User: My target is a helix-turn-helix transcriptional regulator from Pseudomonas.

Target: VFAALDEHPDALRRDDALYGLVATLAEVCQPWPSRGRVDFGAALRAREYLEDNLDQAVTLDDLARCAGRDRWSLSRDFRAYFGTSPHRYQTLRRLDRVRLQVRLGVGLVQAAVEAGFYDQSHMTRHFRQAFGIAPARWFTGLAAAPGSPGLGGGSRPER

Starting minibinder: EEKIKKLLREFYEKAEKLEKKFEKARDAGASSSELEKIVRETLKVAQDSYKKIVKEFNKEGSTNPLIKYALKLIKDLIDDDKDLLQ

Where does the binder sit?

Advisor: Its three helices cover the target's largely hydrophobic L18–C29 stretch, the Q30–R35 loop, and R71 and W72. Every structure and binding verdict here is computed, not measured. Each mutant is compared with its parent, the best design so far, called the template.

User: What do the binder swaps E19K and R26Y do?

Advisor: E19 rests on target P33; R26 grazes P33 and S34. Predicted affinity rises, making this the template. K19 meets target V28, while Y26 lies against P33 and W72 and hydrogen-bonds to D70 and S73. A ring with a polar tip plausibly suits this mixed surface.

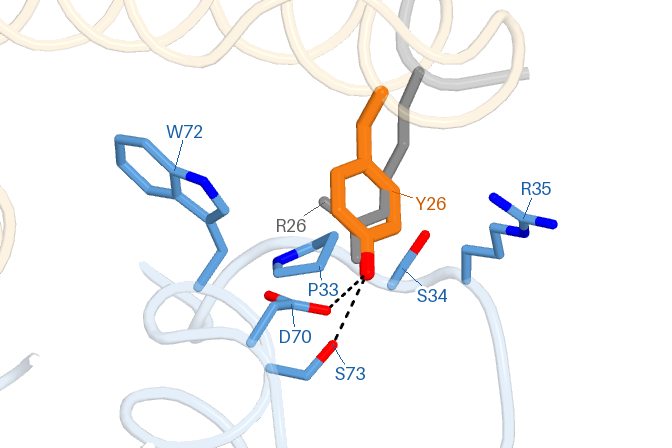
R26Y near target P33, D70, W72 and S73, with the old side chain gray, the new orange and target residues blue. In every panel, a dashed line is a polar contact in that particular model; the text goes by what most predictions agree on, which may be fewer bonds.

User: And L35F with D80L?

Advisor: L35 touches target W72, and D80 forms a salt bridge with R79. The mutant is far inferior by the score. F35 keeps its partner, but L80 shifts to target P31; losing the charge pair may contribute.

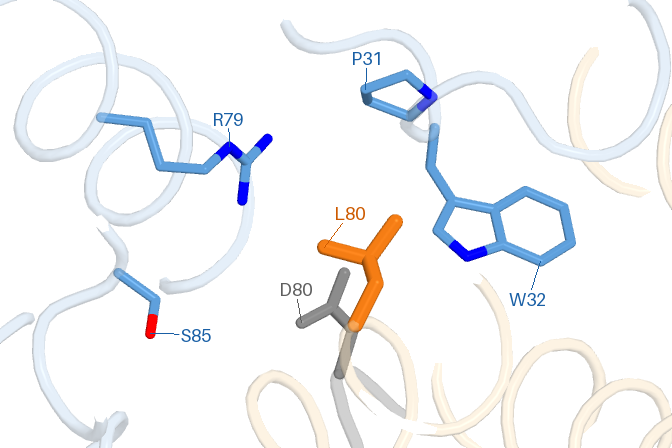
D80L beside target P31, W32 and R79.

User: What about L18I and S32F?

Advisor: L18 skims target W32, and S32 skims W72. These swaps are predicted to impair binding. F32 settles against target R71 and W72, but binder E23 loses its hold on target P33 and S34, perhaps outweighing the gain.

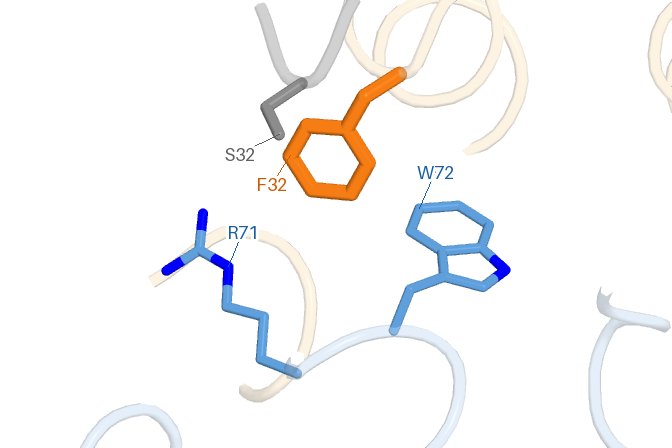
S32F beside target R71 and W72.

User: F22P, D81E and Q86M?

Advisor: F22 contacts target W32, P33 and W72, D81 brushes W32, and Q86's backbone bonds to R71. Predicted affinity falls. M86 reaches target V58–L60 and H87, but E81 has no stable partner and P22 retains only W32. Proline probably also strains the first helix.

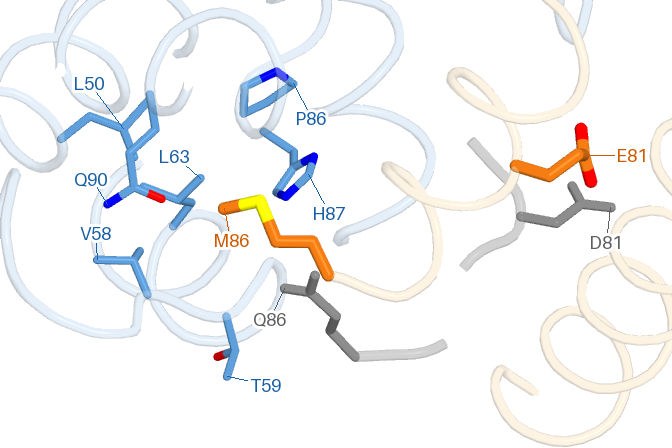
Q86M and D81E with target V58, T59 and H87.

User: How about K19Y, Y26N and L66H?

Advisor: K19 touches target V28, Y26 spans P33 to S73, and L66 covers L18 and Y19. Predicted affinity is about level, so the template stays. The new tyrosine engages target P31–P33, N26 bonds to R35, and H66 keeps leucine's partners. Fresh loop contacts may offset those Y26 supplies.

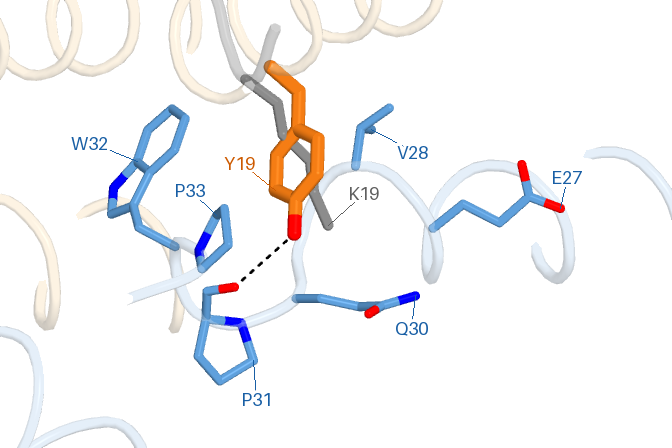
K19Y near target V28, P31, W32 and P33.

User: A15F, F22M and Y26W?

Advisor: A15 meets target V28, while F22 and Y26 share P33 and W72. This mutant is inferior by the score. F15 adds target C29 and W32, and M22 keeps phenylalanine's contacts. W26 spreads along the loop without bonding to target D70 and S73, a possible cost.

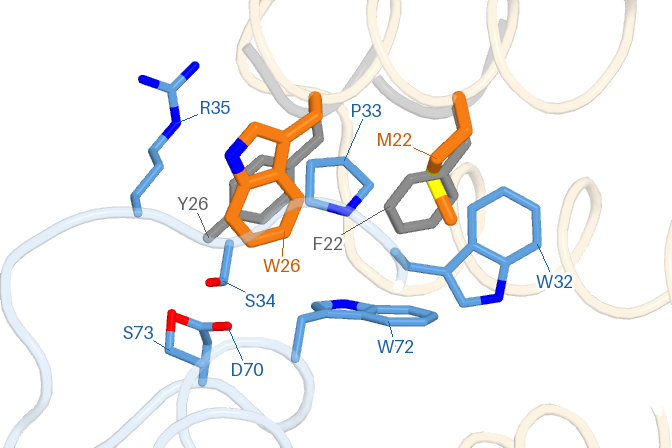
Y26W and F22M among target W32, P33, D70 and W72.

User: What happens with E36Y and L85Q?

Advisor: E36 touches target W72 and pairs with R71, which L85 hardly reaches. Predicted affinity falls sharply. No reliable pose emerges, so blaming the removed salt bridge is only an inference.

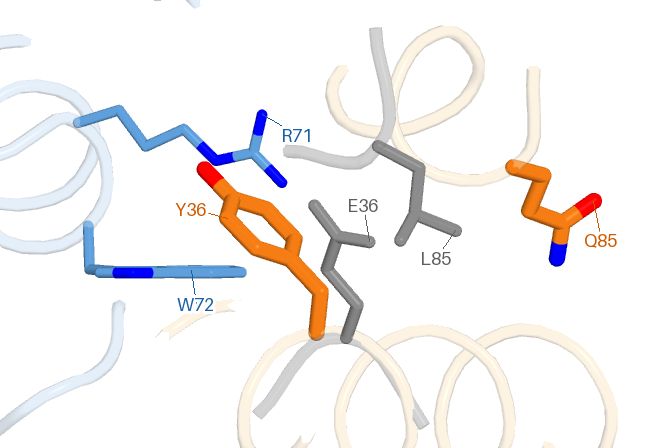
E36Y and L85Q overlaid on the template's pose, near target R71 and W72.

User: F11M, L35I and E36Q?

Advisor: F11 lies on target L25 and C29, L35 on W72, and E36 on R71 and W72. The swaps are predicted to impair binding severely, leaving the placement uncertain. Again the acid at 36 is gone, suggesting it matters, though neither mutant isolates it.

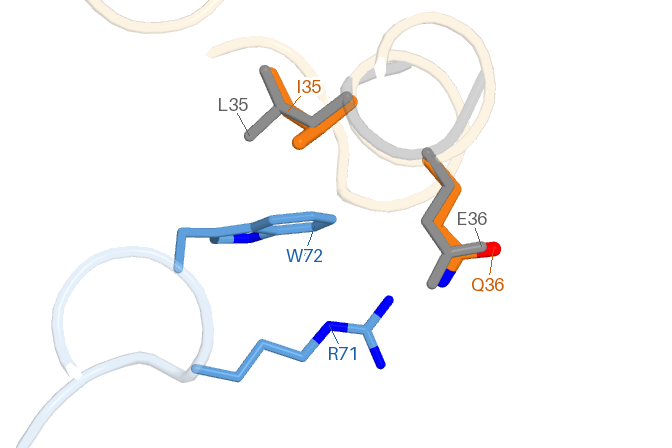
E36Q and L35I overlaid on the template's pose, near target R71 and W72.

User: And K75L with Q86Y?

Advisor: K75 only brushes target Q129, and Q86 bonds to R71 through its backbone. The score hardly moves, and the template stands. Y86 finds target H87, while L75 has no lasting contact; both positions seem peripheral.

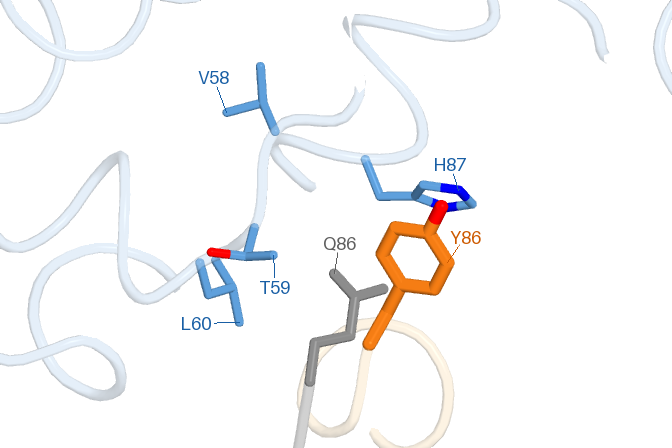
Q86Y near target T59, L60 and H87.

User: Y12D and D80E?

Advisor: Y12 covers target T24, L25 and V28; D80 pairs with R79. This mutant is superior by the score and becomes the template. D12 keeps only target T24, but E80 lies against P31 and W32 and bonds to W32's backbone. Glutamate's extra reach may help, as may binder K19's new bond to target V28's backbone.

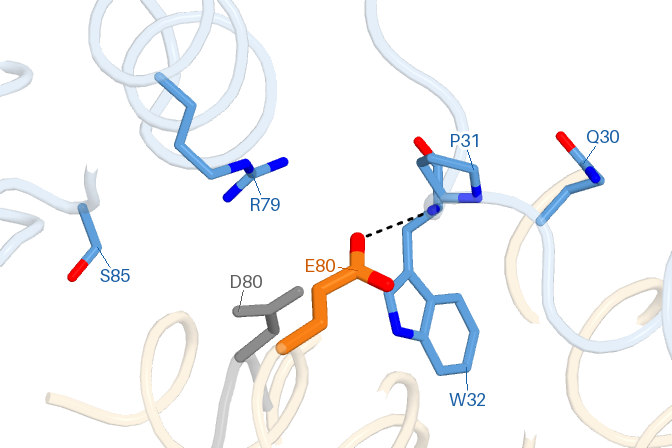
D80E beside target P31, W32 and R79.

User: What of K19R, Y26F and L73F?

Advisor: K19 bonds to the target backbone at V28 and Q30, Y26 bonds to D70 and S73, and L73 covers L25, A26 and C29. Predicted affinity falls. R19 adds a bond to target P31, and F73 trades L25 for V22. F26 lacks the hydroxyl for D70 and S73, a loss that may go uncompensated here.

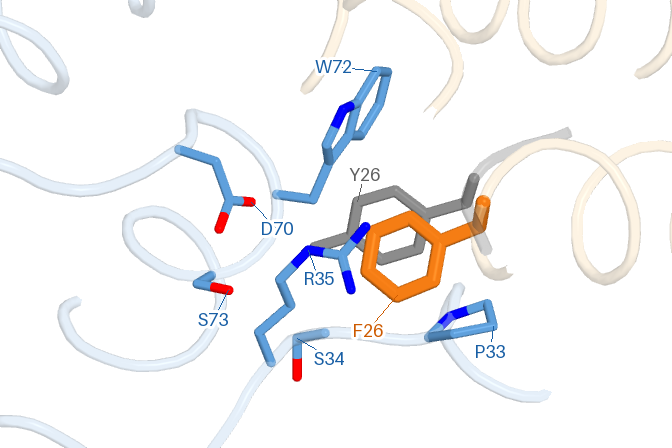
Y26F near target P33, D70 and S73.

User: F11W and E80H?

Advisor: F11 contacts target L25 and C29, and E80 holds W32's backbone. The pair is predicted to impair binding. W11 keeps the same partners, while H80 bonds to target R79 instead. Binder K19 also loses its backbone bonds, so a looser grip on the loop is a likely cause.

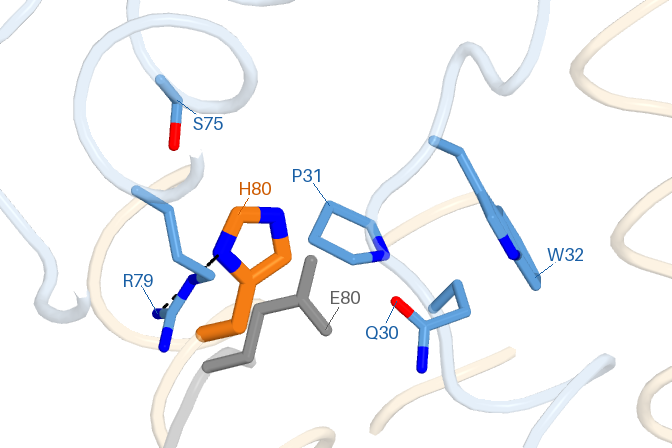
E80H beside target P31, W32 and R79.

User: K19R with L73A?

Advisor: K19 engages target V28, Q30 and W32; L73 rests on L25, A26 and C29. By the score, the mutant is inferior. R19 gains target P31 but leaves W32, and A73 reaches only C29. Alanine probably underfills the hydrophobic patch, though arginine may share the blame.

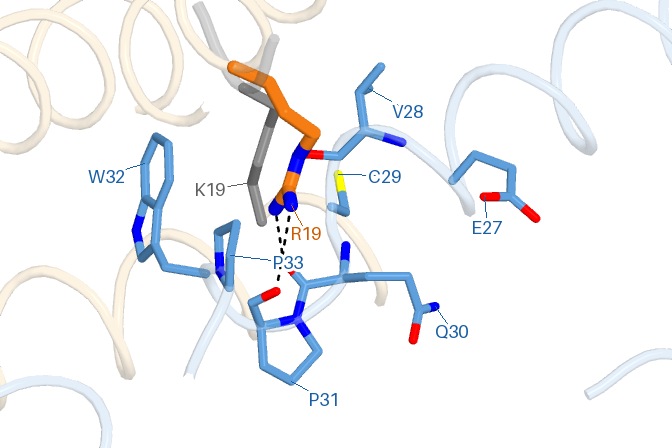
K19R along target V28, Q30, P31 and W32.

User: How do E2W and L85H fare?

Advisor: E2 has no regular target partner, and L85 just grazes target R71. Predicted affinity falls steeply, with no dependable pose. The contacts do not explain this.

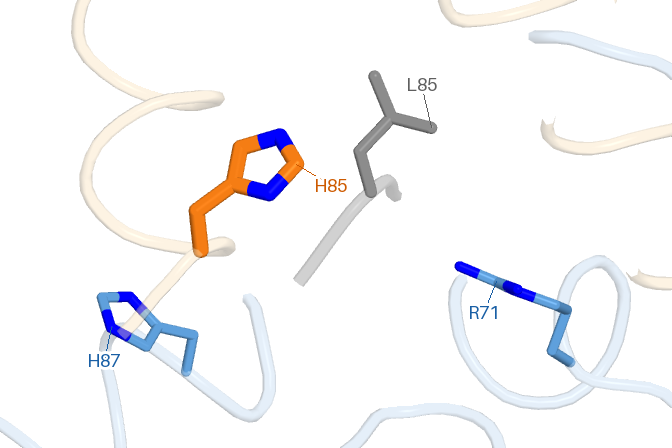
L85H overlaid on the template's pose, near target R71 and H87.

User: K19L and Y26R?

Advisor: Both original residues grip the target loop, and Y26 also reaches D70, W72 and S73. This mutant is far inferior by the score and cannot be placed confidently. Leucine's side chain cannot hydrogen-bond, and arginine may be repelled by target R35.

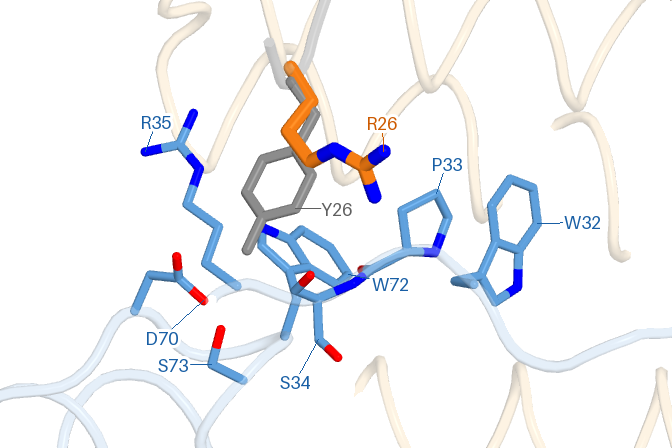
Y26R overlaid on the template's pose, near target R35, D70 and W72.

User: L35I, E80G and L84A?

Advisor: L35 touches target W72, E80 touches W32, and L84 touches both. The swaps are predicted to impair binding greatly, and the pose is unresolved. Smaller side chains probably uncover the tryptophans, and glycine may loosen the third helix.

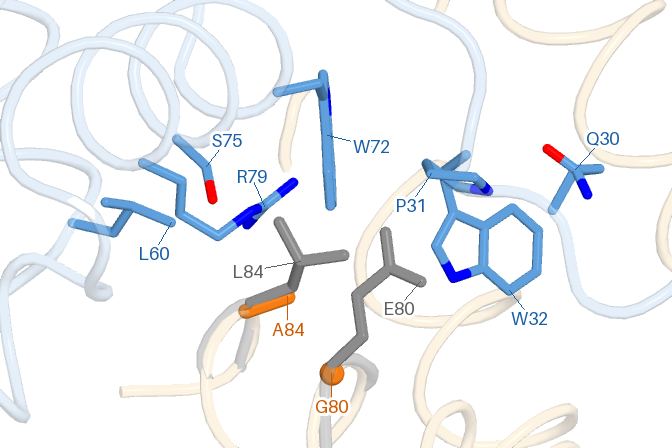
L84A and E80G overlaid on the template's pose, near target W32 and W72.

User: E16R, S32N and D81S?

Advisor: E16 skims target V28, S32 bonds to D61 and R71, and D81 bonds to W32. The trio is predicted to improve binding and is kept. R16 forms a salt bridge with target E27, bonds to T24's backbone and leans on V28. N32 bonds to target D61 and W72, while S81 preserves the W32 bond. The new charge pair may help, but no swap is tested alone.

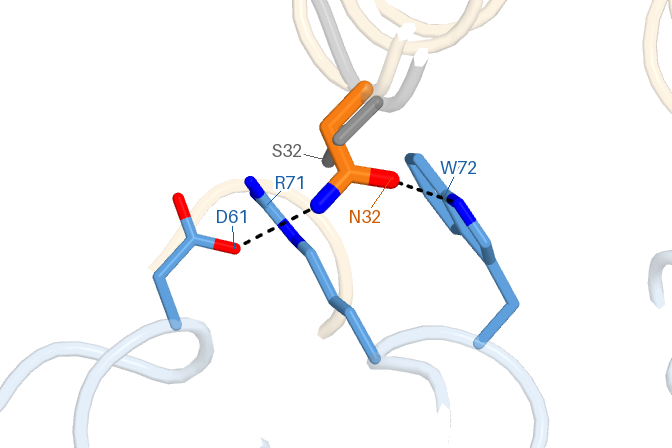
S32N beside target D61, R71 and W72.

User: Which design is best overall?

Advisor: That mutant, which carries Y12D, E16R, E19K, R26Y, S32N, D80E and D81S. It is far superior to the start by the score, with a confidently predicted interface.

Sequence: EEKIKKLLREFDEKARKLKKKFEKAYDAGASNSELEKIVRETLKVAQDSYKKIVKEFNKEGSTNPLIKYALKLIKDLIDESKDLLQ

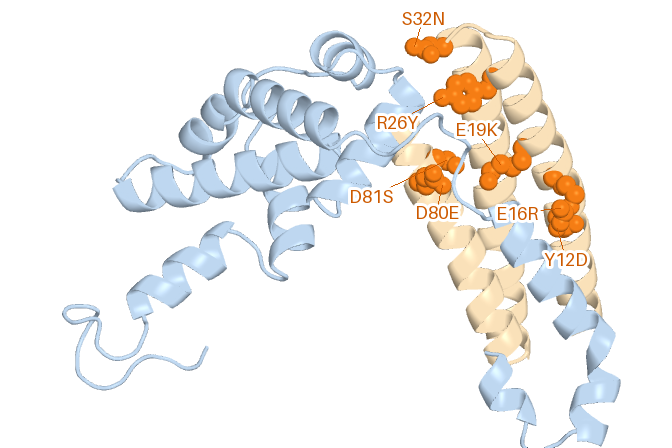
The final complex, target pale blue and binder pale orange, with side chains changed from the start as orange spheres.

User: So what does this target want?

Advisor: The predictions favor hydrophobic cover: binder F11, L73 and L77 around target L25 and C29, and binder F22, L35, V39 and L84 around target W32 and W72.

Around that core they favor well-placed polar groups: binder K19 and E80 for the backbone in and beside the target loop, Y26 for target D70 and S73, R16 opposite target E27, and E36 opposite target R71. Small polar side chains fit binder positions 32 and 81.

They disfavor removing the acids at binder positions 36 and 80, shrinking L73 or L84, altering L35 or L85, and putting proline or glycine into the helices. Because the swaps come in groups, each single-position preference remains an inference.